Engineer: The target is a SnoaL-like domain protein from an unclassified Amycolatopsis: METVAEQFNARINAHDLTGLGRLMSDDHRFVDTGGNVVAGKRACLAAWSEFFVAFPEYRNVVDSVTTEGSRISITGHSICPGHPALEGPARWTAVISADELVAEWHVQQG

The starting nanobody, numbered sequentially along its chain, is: DVQLVESGGGLVQPGGSLRLSCAASGDDFVPLDVGWYRQAPGKQRELVATIRLMFPPEYADSVKGRFTISRDNAKNTVYLQMNSLRPEDTAVYYCNAKRYVSRYYTYDYWGQGTLVTVSS

Folding the sequences together gives this model.
Amino acid sequence: METVAEQFNARINAHDLTGLGRLMSDDHRFVDTGGNVVAGKRACLAAWSEFFVAFPEYRNVVDSVTTEGSRISITGHSICPGHPALEGPARWTAVISADELVAEWHVQQG
Amino acid sequence: DVQLVESGGGLVQPGGSLRLSCAASGDDFVPLDVGWYRQAPGKQRELVATIRLMFPPEYADSVKGRFTISRDNAKNTVYLQMNSLRPEDTAVYYCNAKRYVSRYYTYDYWGQGTLVTVSS
């Protein structure tokens, strides 16, 4: 069975805003590579909506998954043809709430 | 519809500091790209600083080390901290945010501008 973090990544790759929303806690936070925070489920979905429009070919490729308590880390790389600044090794860390939802999605360059 | 309102401009002596704010109101909208531009009399509008989600901030060479852009997405506000101001920084400063219509086209939102005057 896939972890909730892997399910979340699959919704990113599908550009599935409804599916992302179902996996987010209400206080969900997105943390980007520079430490910029988007706080709240509604704001995070709005940001993903903009991102999917801007970069419709963006996807994350999973290499490995590590679970440590309520934290799940995914290592892999991003692909986005024509946009090399968005490509390359990455790490995604999900903080999982008690309700089995993603409370935080943090993107780090690998 | 989205409206951007700049504030924080004014008259300051060389070497002084100002903090500009740009508040967004309107639709539920978290832009990927926000930035500050400036235009001095008789000159073209030029990029000062930009901040894009997933990317480091970028600055014009003339302001690096003196200006800092930041964003507070919970408040829909973008800031420009301007330190060590010089007379050459005198301009109207404009906030910009981009909304993607498609991968090829953005709609640009601009504020009304806020005047910064650095007296020699």

Analyst: Every structure here, and every gain or loss in binding, is a computational estimate rather than a measurement.

Engineer: Would a binder with M54G and F55R in CDR2 bind more weakly than the starting template, or more strongly?

Analyst: Much more weakly, by prediction. Binder Met54 packs against target Phe30, Asp32 and Val107, and binder Phe55 against target Ala85 and Leu86. The variant has no reliable pose, but glycine plausibly leaves the methionine's space empty.

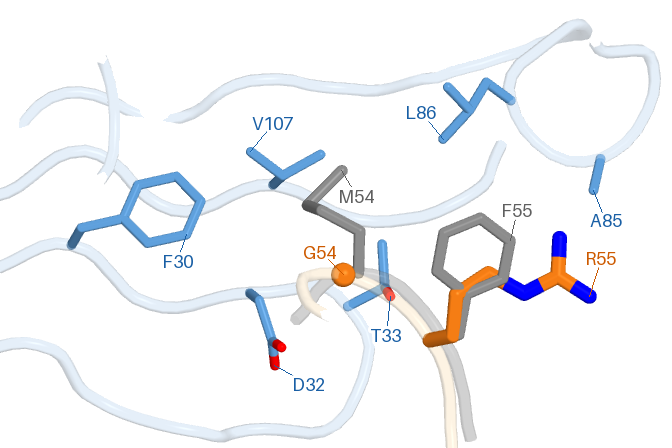
M54G and F55R on the earlier pose, with old side chains gray, new ones orange and target residues, including Phe30, Leu86 and Val107, blue. Each close-up shows one of several predicted models, with close polar atoms joined by dashes; a bond that most other predictions lack is treated as absent in the text.

Engineer: Does L32F with S102G enhance affinity over the template?

Analyst: No, predicted affinity is greatly diminished. In CDR1, phenylalanine keeps leucine's contacts with target Glu50 and Phe51 and adds target Phe55, but binder Phe29 and Val30 lose target Glu50 and Ala47, respectively. The ring may displace its neighbors. Binder position 102 in CDR3 only grazes target Val53 either way, though glycine could loosen that loop.

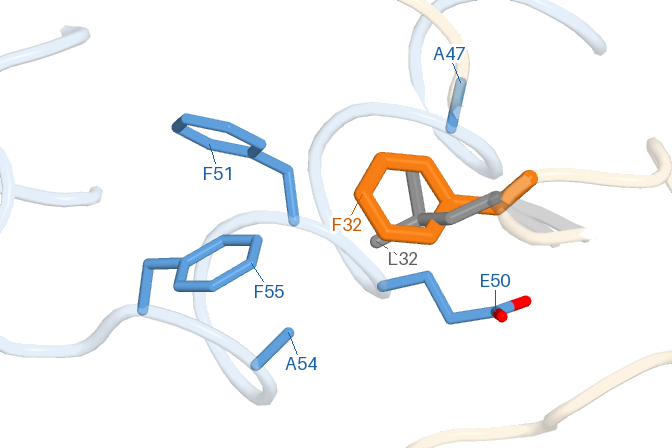
L32F beside target Glu50, Phe51 and Phe55.

Engineer: Are L53F and P57K, both in CDR2, likely to harm binding?

Analyst: No, they are predicted to help, and this becomes the template. Binder Leu53 rests on target Val38, whereas Phe53 also reaches target Phe30, Ala47, Trp48 and Phe51. Binder Met54 gains target Tyr58. Binder Lys57 only brushes target Gly34, where proline has no steady contact. The ring probably fills a hydrophobic pocket better, although neither change is isolated.

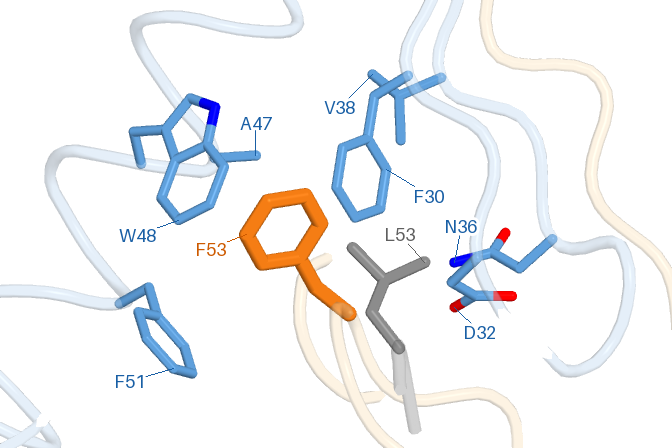
L53F among target Phe30, Val38, Ala47, Trp48 and Phe51.

Engineer: What would you anticipate from F55R with P56K?

Analyst: An improvement in computed binding, so both carry forward. Binder Arg55 keeps phenylalanine's contacts with target Phe55, Ala85 and Leu86, presumably through its hydrocarbon stem. Binder Lys56 meets target Thr33, while proline has no lasting partner, and binder Tyr100 gains packing with target Glu50 and Phe55. Arginine's acceptance here suggests that M54G drives the first design's loss.

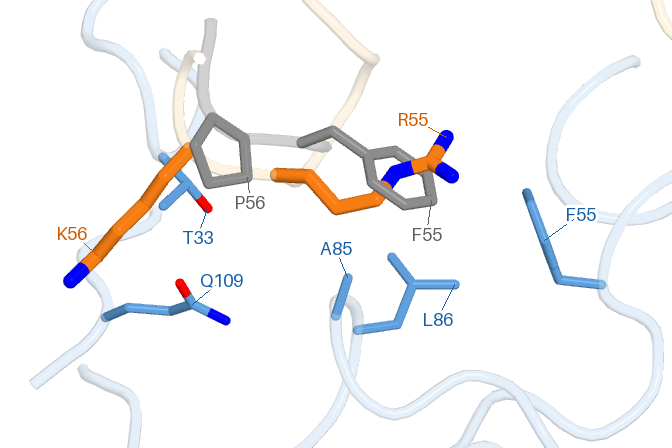
F55R and P56K near target Thr33, Phe55, Ala85 and Leu86.

Engineer: Assess whether R55M with V101I gains or loses affinity.

Analyst: It is expected to lose a great deal. Binder Met55 holds target Phe55 and Leu86 but lets go of Ala85, while binder position 101 in CDR3 skims target Val53 with either residue. Arginine's charge or reach may matter, but these small contact differences don't explain so large a drop.

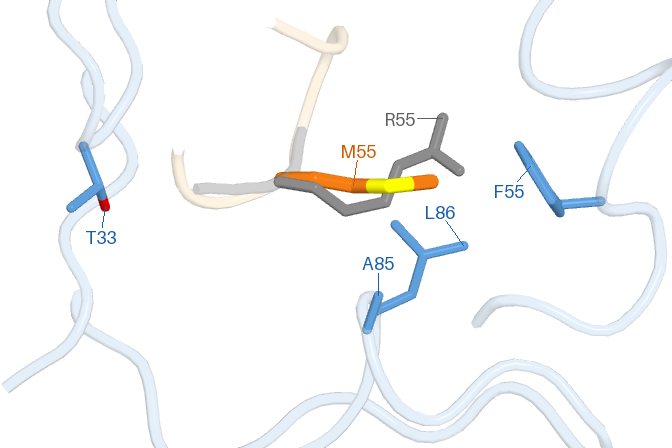
R55M beside target Phe55, Ala85 and Leu86.

Engineer: Would F53Y with R55E bind more weakly or more strongly?

Analyst: Far more weakly, the predictions say, with no dependable pose. In the template, binder Phe53 sits against target Phe30, Ala47 and Phe51, where an added hydroxyl could be costly to bury. Glutamate also shortens binder position 55 and reverses its charge beside nonpolar target Ala85 and Leu86. Either could be responsible.

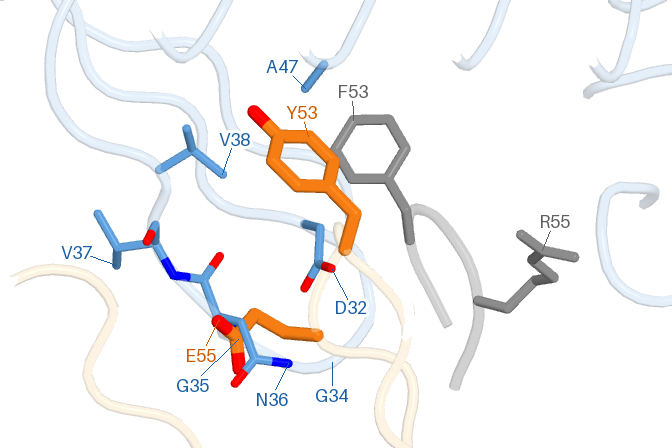
F53Y and R55E on the earlier pose, near target Asp32, Asn36, Val38 and Ala47.

Engineer: Does L32I with S102G show enhanced affinity?

Analyst: No, modelled affinity falls sharply. Isoleucine retains leucine's contacts with target Ala47, Glu50 and Phe51. In CDR3, however, binder Tyr100 loses target Phe55, and binder Arg103 loses its backbone hydrogen bond with target Val53. Both S102G designs fare badly, so serine may support the loop despite hardly touching the target, though both also alter Leu32.

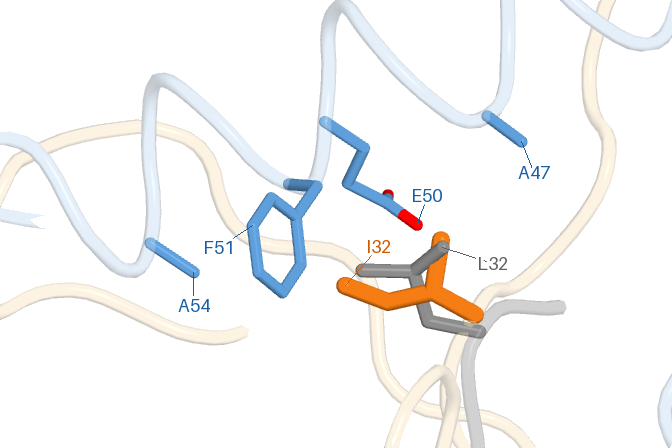
L32I against target Ala47, Glu50 and Phe51.

Engineer: Is Y100F with R103S, in CDR3, likely to be harmful?

Analyst: Yes, it is predicted to weaken binding. Both positions keep their backbone hydrogen bonds, but binder Phe100 lacks tyrosine's contact with target Phe55. Binder Ser103 still meets target Pro56, yet cannot replace arginine's salt bridge to target Glu57. The side chains seem to add grip beyond what the backbone supplies.

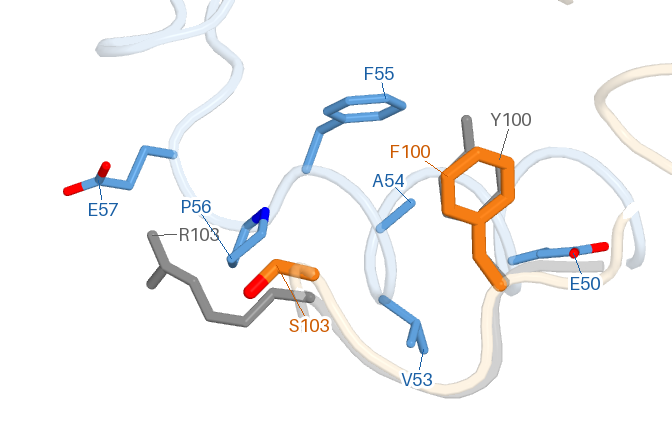
Y100F and R103S along target Glu50, Phe55, Pro56 and Glu57.

Engineer: What outcome would you expect from F53Y with M54H?

Analyst: A steep decline in predicted binding. Binder Met54 nestles among target Phe30, Trp48, Phe51, Tyr58 and Val107, a largely aromatic pocket suited to a flexible, nonpolar chain. Histidine is stiffer and more polar, and tyrosine adds a hydroxyl next door. Without a trustworthy pose, that mismatch remains an inference.

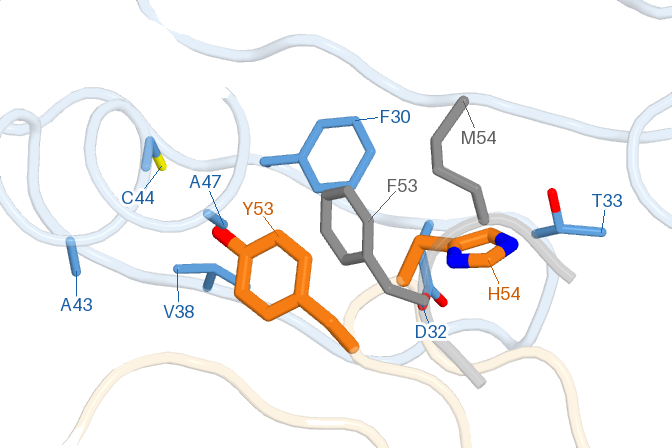
M54H and F53Y on the earlier pose, near target Phe30, Asp32, Val38 and Ala47.

Engineer: Is M54G with R55G likely to gain or lose affinity?

Analyst: To lose heavily, by prediction, and no clear pose emerges. Two glycines remove both the methionine in the target's aromatic pocket and the arginine lying across target Phe55, Ala85 and Leu86. They may also make CDR2 too flexible to hold its shape.

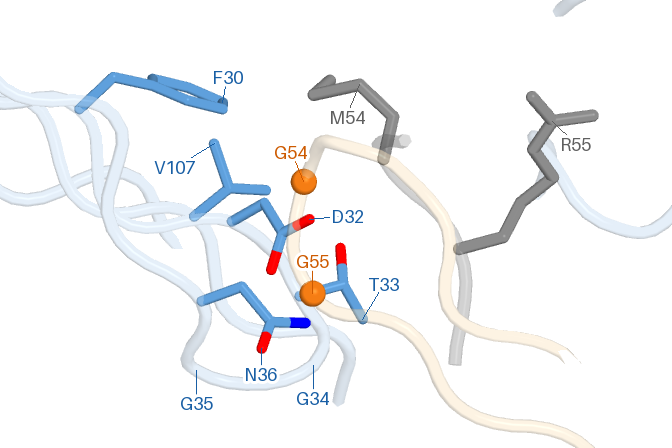
M54G and R55G on the earlier pose, near target Phe30, Asp32 and Val107.

Engineer: Would R52E with R103G make binding weaker or stronger?

Analyst: Much weaker, as modelled. Glycine gives up binder Arg103's salt bridge to target Glu57, its packing with Pro56 and its backbone bond with Val53. Binder position 52 in CDR2 only brushes target Asp32 before and after, but glutamate puts like charges close together, which may add to the cost.

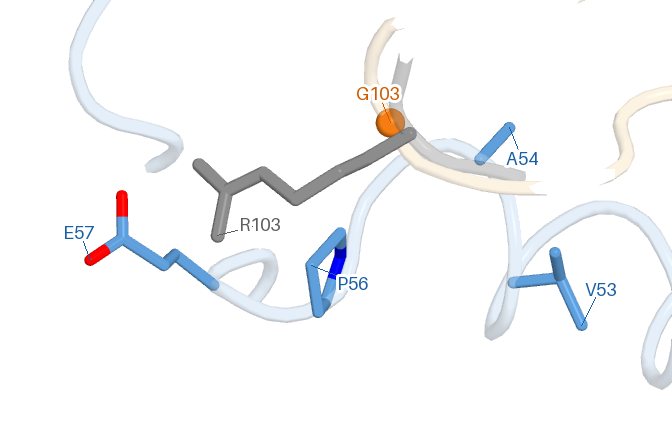
R103G beside target Val53, Pro56 and Glu57.

Engineer: Does I51F with F53Y improve on the template's affinity?

Analyst: No, computed affinity is far lower, and the pose is uncertain. Binder Ile51 in CDR2 lies against target Asn36, where a ring may be too bulky. All three designs containing F53Y do very poorly, consistent with an unwelcome hydroxyl near target Phe30 and Phe51, though it never appears alone.

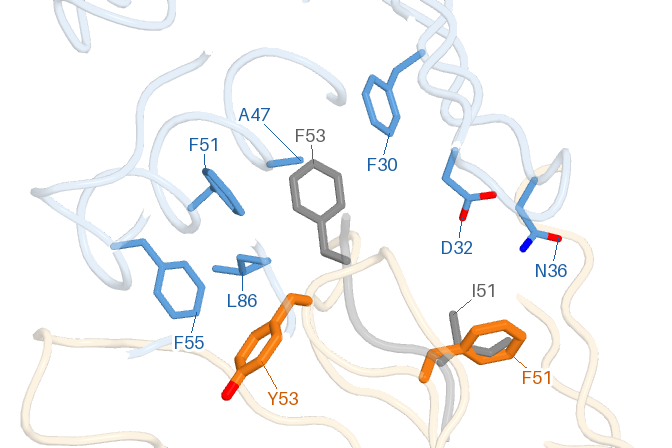
F53Y and I51F with target Phe30, Asn36, Ala47 and Phe51.

Engineer: Is R52S with R99F likely to hurt binding?

Analyst: Yes, severely, according to the predictions, which settle on no pose. In the template, binder Arg52 lightly touches target Asp32 and Ala85, and binder Arg99 in CDR3 grazes target Glu50. Such faint contacts don't explain the result, although removing two positive charges near acidic residues could contribute.

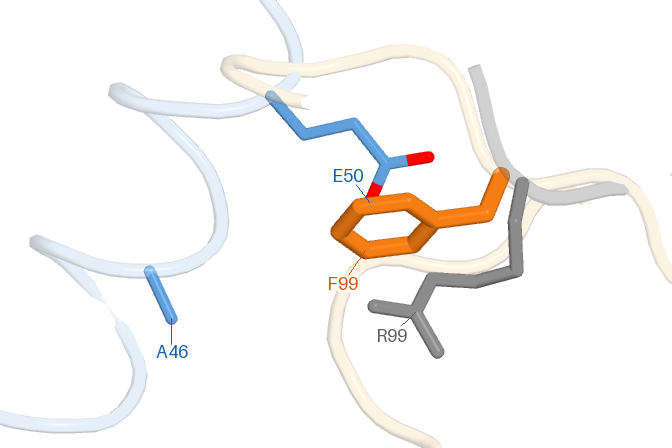
R99F on the earlier pose, near target Ala46 and Glu50.

Engineer: What would you anticipate from I51Q alone?

Analyst: An improvement in predicted binding, and it joins the template. Binder Gln51 trades isoleucine's packing against target Asn36 for a hydrogen bond to the backbone of target Gly34, and binder Lys57 now settles against that glycine too. This single change earns the credit, probably because an amide suits the loop's polar backbone better than a hydrocarbon does.

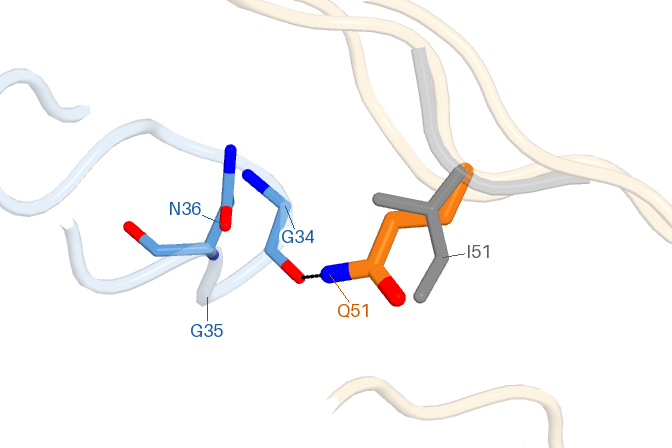
I51Q beside target Gly34, Gly35 and Asn36.

Engineer: Assess whether L32Y with R99N gains or loses affinity.

Analyst: A large loss is expected, with no reliable placement. In the current template, binder Arg99 forms a salt bridge with target Glu50, which neutral asparagine cannot make. Tyrosine may also crowd the target helix at Ala47, Glu50 and Phe51, where binder Leu32 fits.

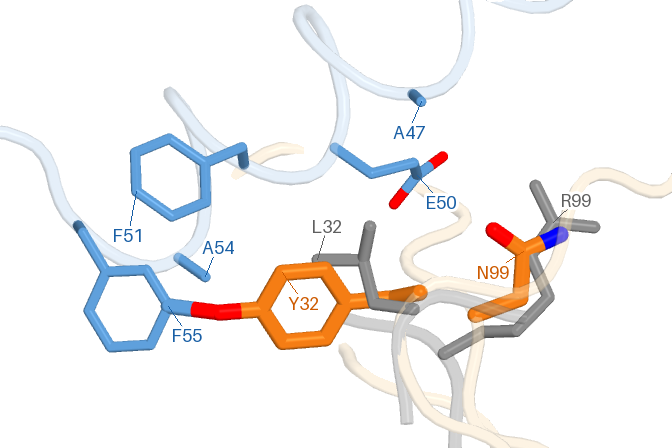
L32Y and R99N near target Ala47, Glu50 and Phe51.

Engineer: Would R55V with Y100S bind more weakly or more strongly?

Analyst: More weakly, by prediction. Binder Val55 keeps target Ala85 and Leu86, and binder Ser100 keeps target Ala54 and the backbone bond to Glu50. Neither reaches target Phe55 as the larger residues do, and binder Lys56 loses its contact with target Gln109. The shorter side chains apparently cover too little surface.

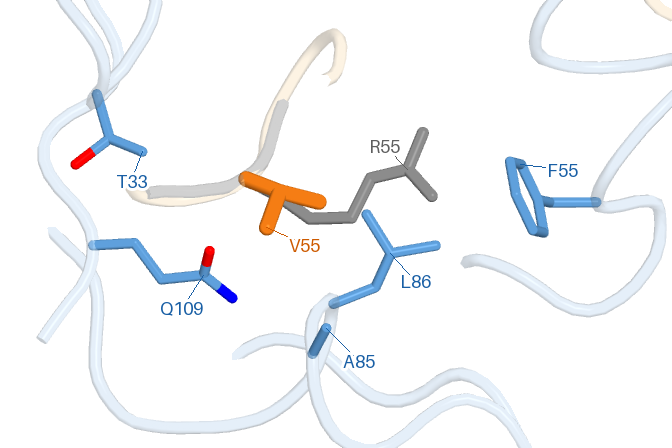
R55V near target Phe55, Ala85, Leu86 and Gln109.

Engineer: Does Q51I with M54G enhance affinity?

Analyst: No, modelled affinity drops steeply, and the pose is unresolved. Isoleucine cannot make glutamine's hydrogen bond to target Gly34, and glycine has nothing to put in the target's aromatic pocket. Reversing I51Q should cost only its earlier gain, so losing binder Met54 probably accounts for the rest.

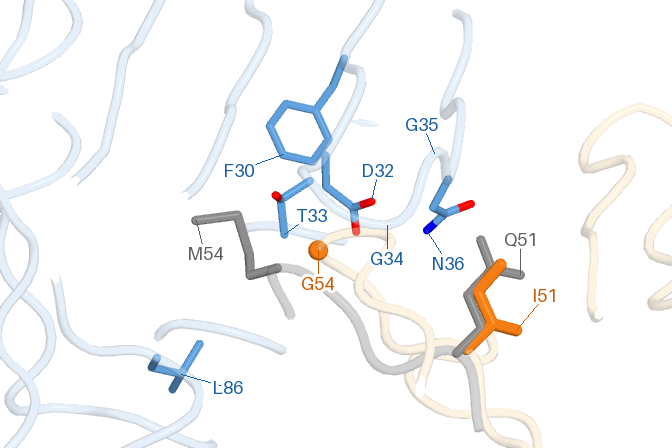
M54G and Q51I on the earlier pose, near target Phe30, Asp32, Gly34 and Asn36.

Engineer: Is L32H with R103E likely to be harmful?

Analyst: Yes, the predicted harm is large. Binder His32 keeps target Glu50 and Phe51 but loses leucine's contact with Ala47. Binder Glu103 retains target Val53 and Pro56, but the salt bridge to target Glu57 disappears, and the two acids may repel each other.

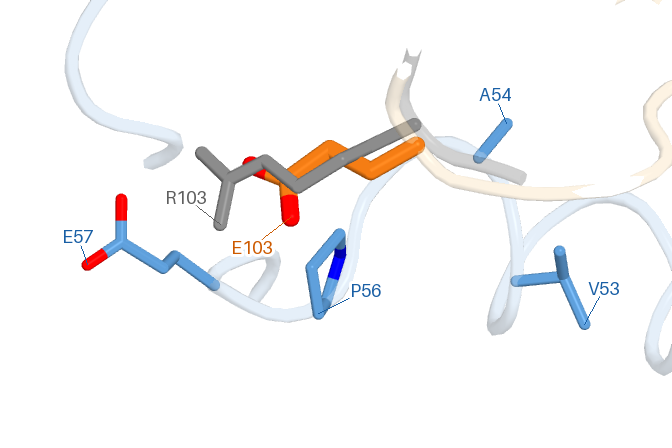
R103E beside target Val53, Pro56 and Glu57.

Engineer: What would you expect from F53L with M54N?

Analyst: A large decline in computed binding, without a convincing pose. Leucine withdraws the binder's ring from target Phe30, Ala47 and Phe51, while asparagine offers a short, polar group to methionine's pocket. Both plausibly weaken the same hydrophobic core.

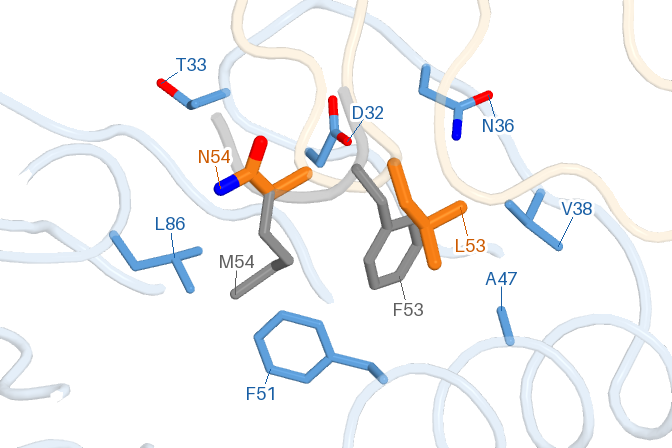
M54N and F53L on the earlier pose, near target Asp32, Val38, Ala47 and Phe51.

Engineer: Which design is best overall?

Analyst: The one carrying I51Q, L53F, F55R, P56K and P57K, predicted to bind far better than the start, with a confidently modelled interface: DVQLVESGGGLVQPGGSLRLSCAASGDDFVPLDVGWYRQAPGKQRELVATQRFMRKKEYADSVKGRFTISRDNAKNTVYLQMNSLRPEDTAVYYCNAKRYVSRYYTYDYWGQGTLVTVSS

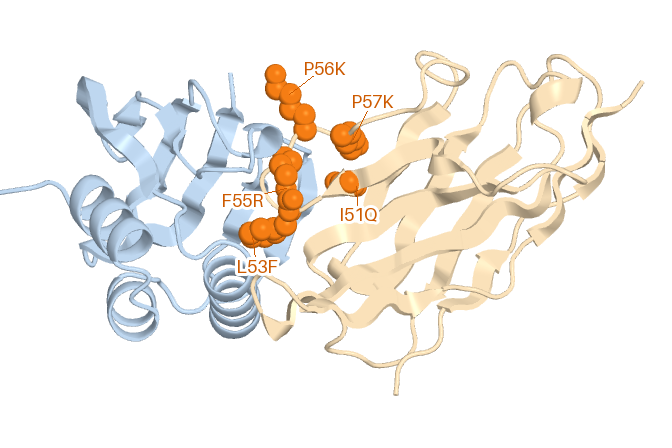
The final complex, with the target pale blue, the binder pale orange and side chains that differ from the start as orange spheres.

Engineer: What does this target want from a binder?

Analyst: The predictions favor a hydrophobic center in CDR2, with binder Phe53 against target Phe30, Ala47 and Phe51, and flexible Met54 in the adjoining aromatic pocket. Around it, they favor a hydrogen-bonding binder Gln51 at target Gly34, a long Arg55 across target Phe55, Ala85 and Leu86, and lysines at binder positions 56 and 57, whose separate contributions are unknown.

Along the target's helix and the following loop, they favor binder Leu32 and Tyr100 for packing, with binder Arg99 and Arg103 pairing with target Glu50 and Glu57. They disfavor small or polar replacements at binder positions 53 and 54, rings at 32, shorter chains at 55, glycine at 102, and removing or reversing positive charges that face the target's acids. Most of these cautions rest on paired changes, so they are firmer as a pattern than for any single residue.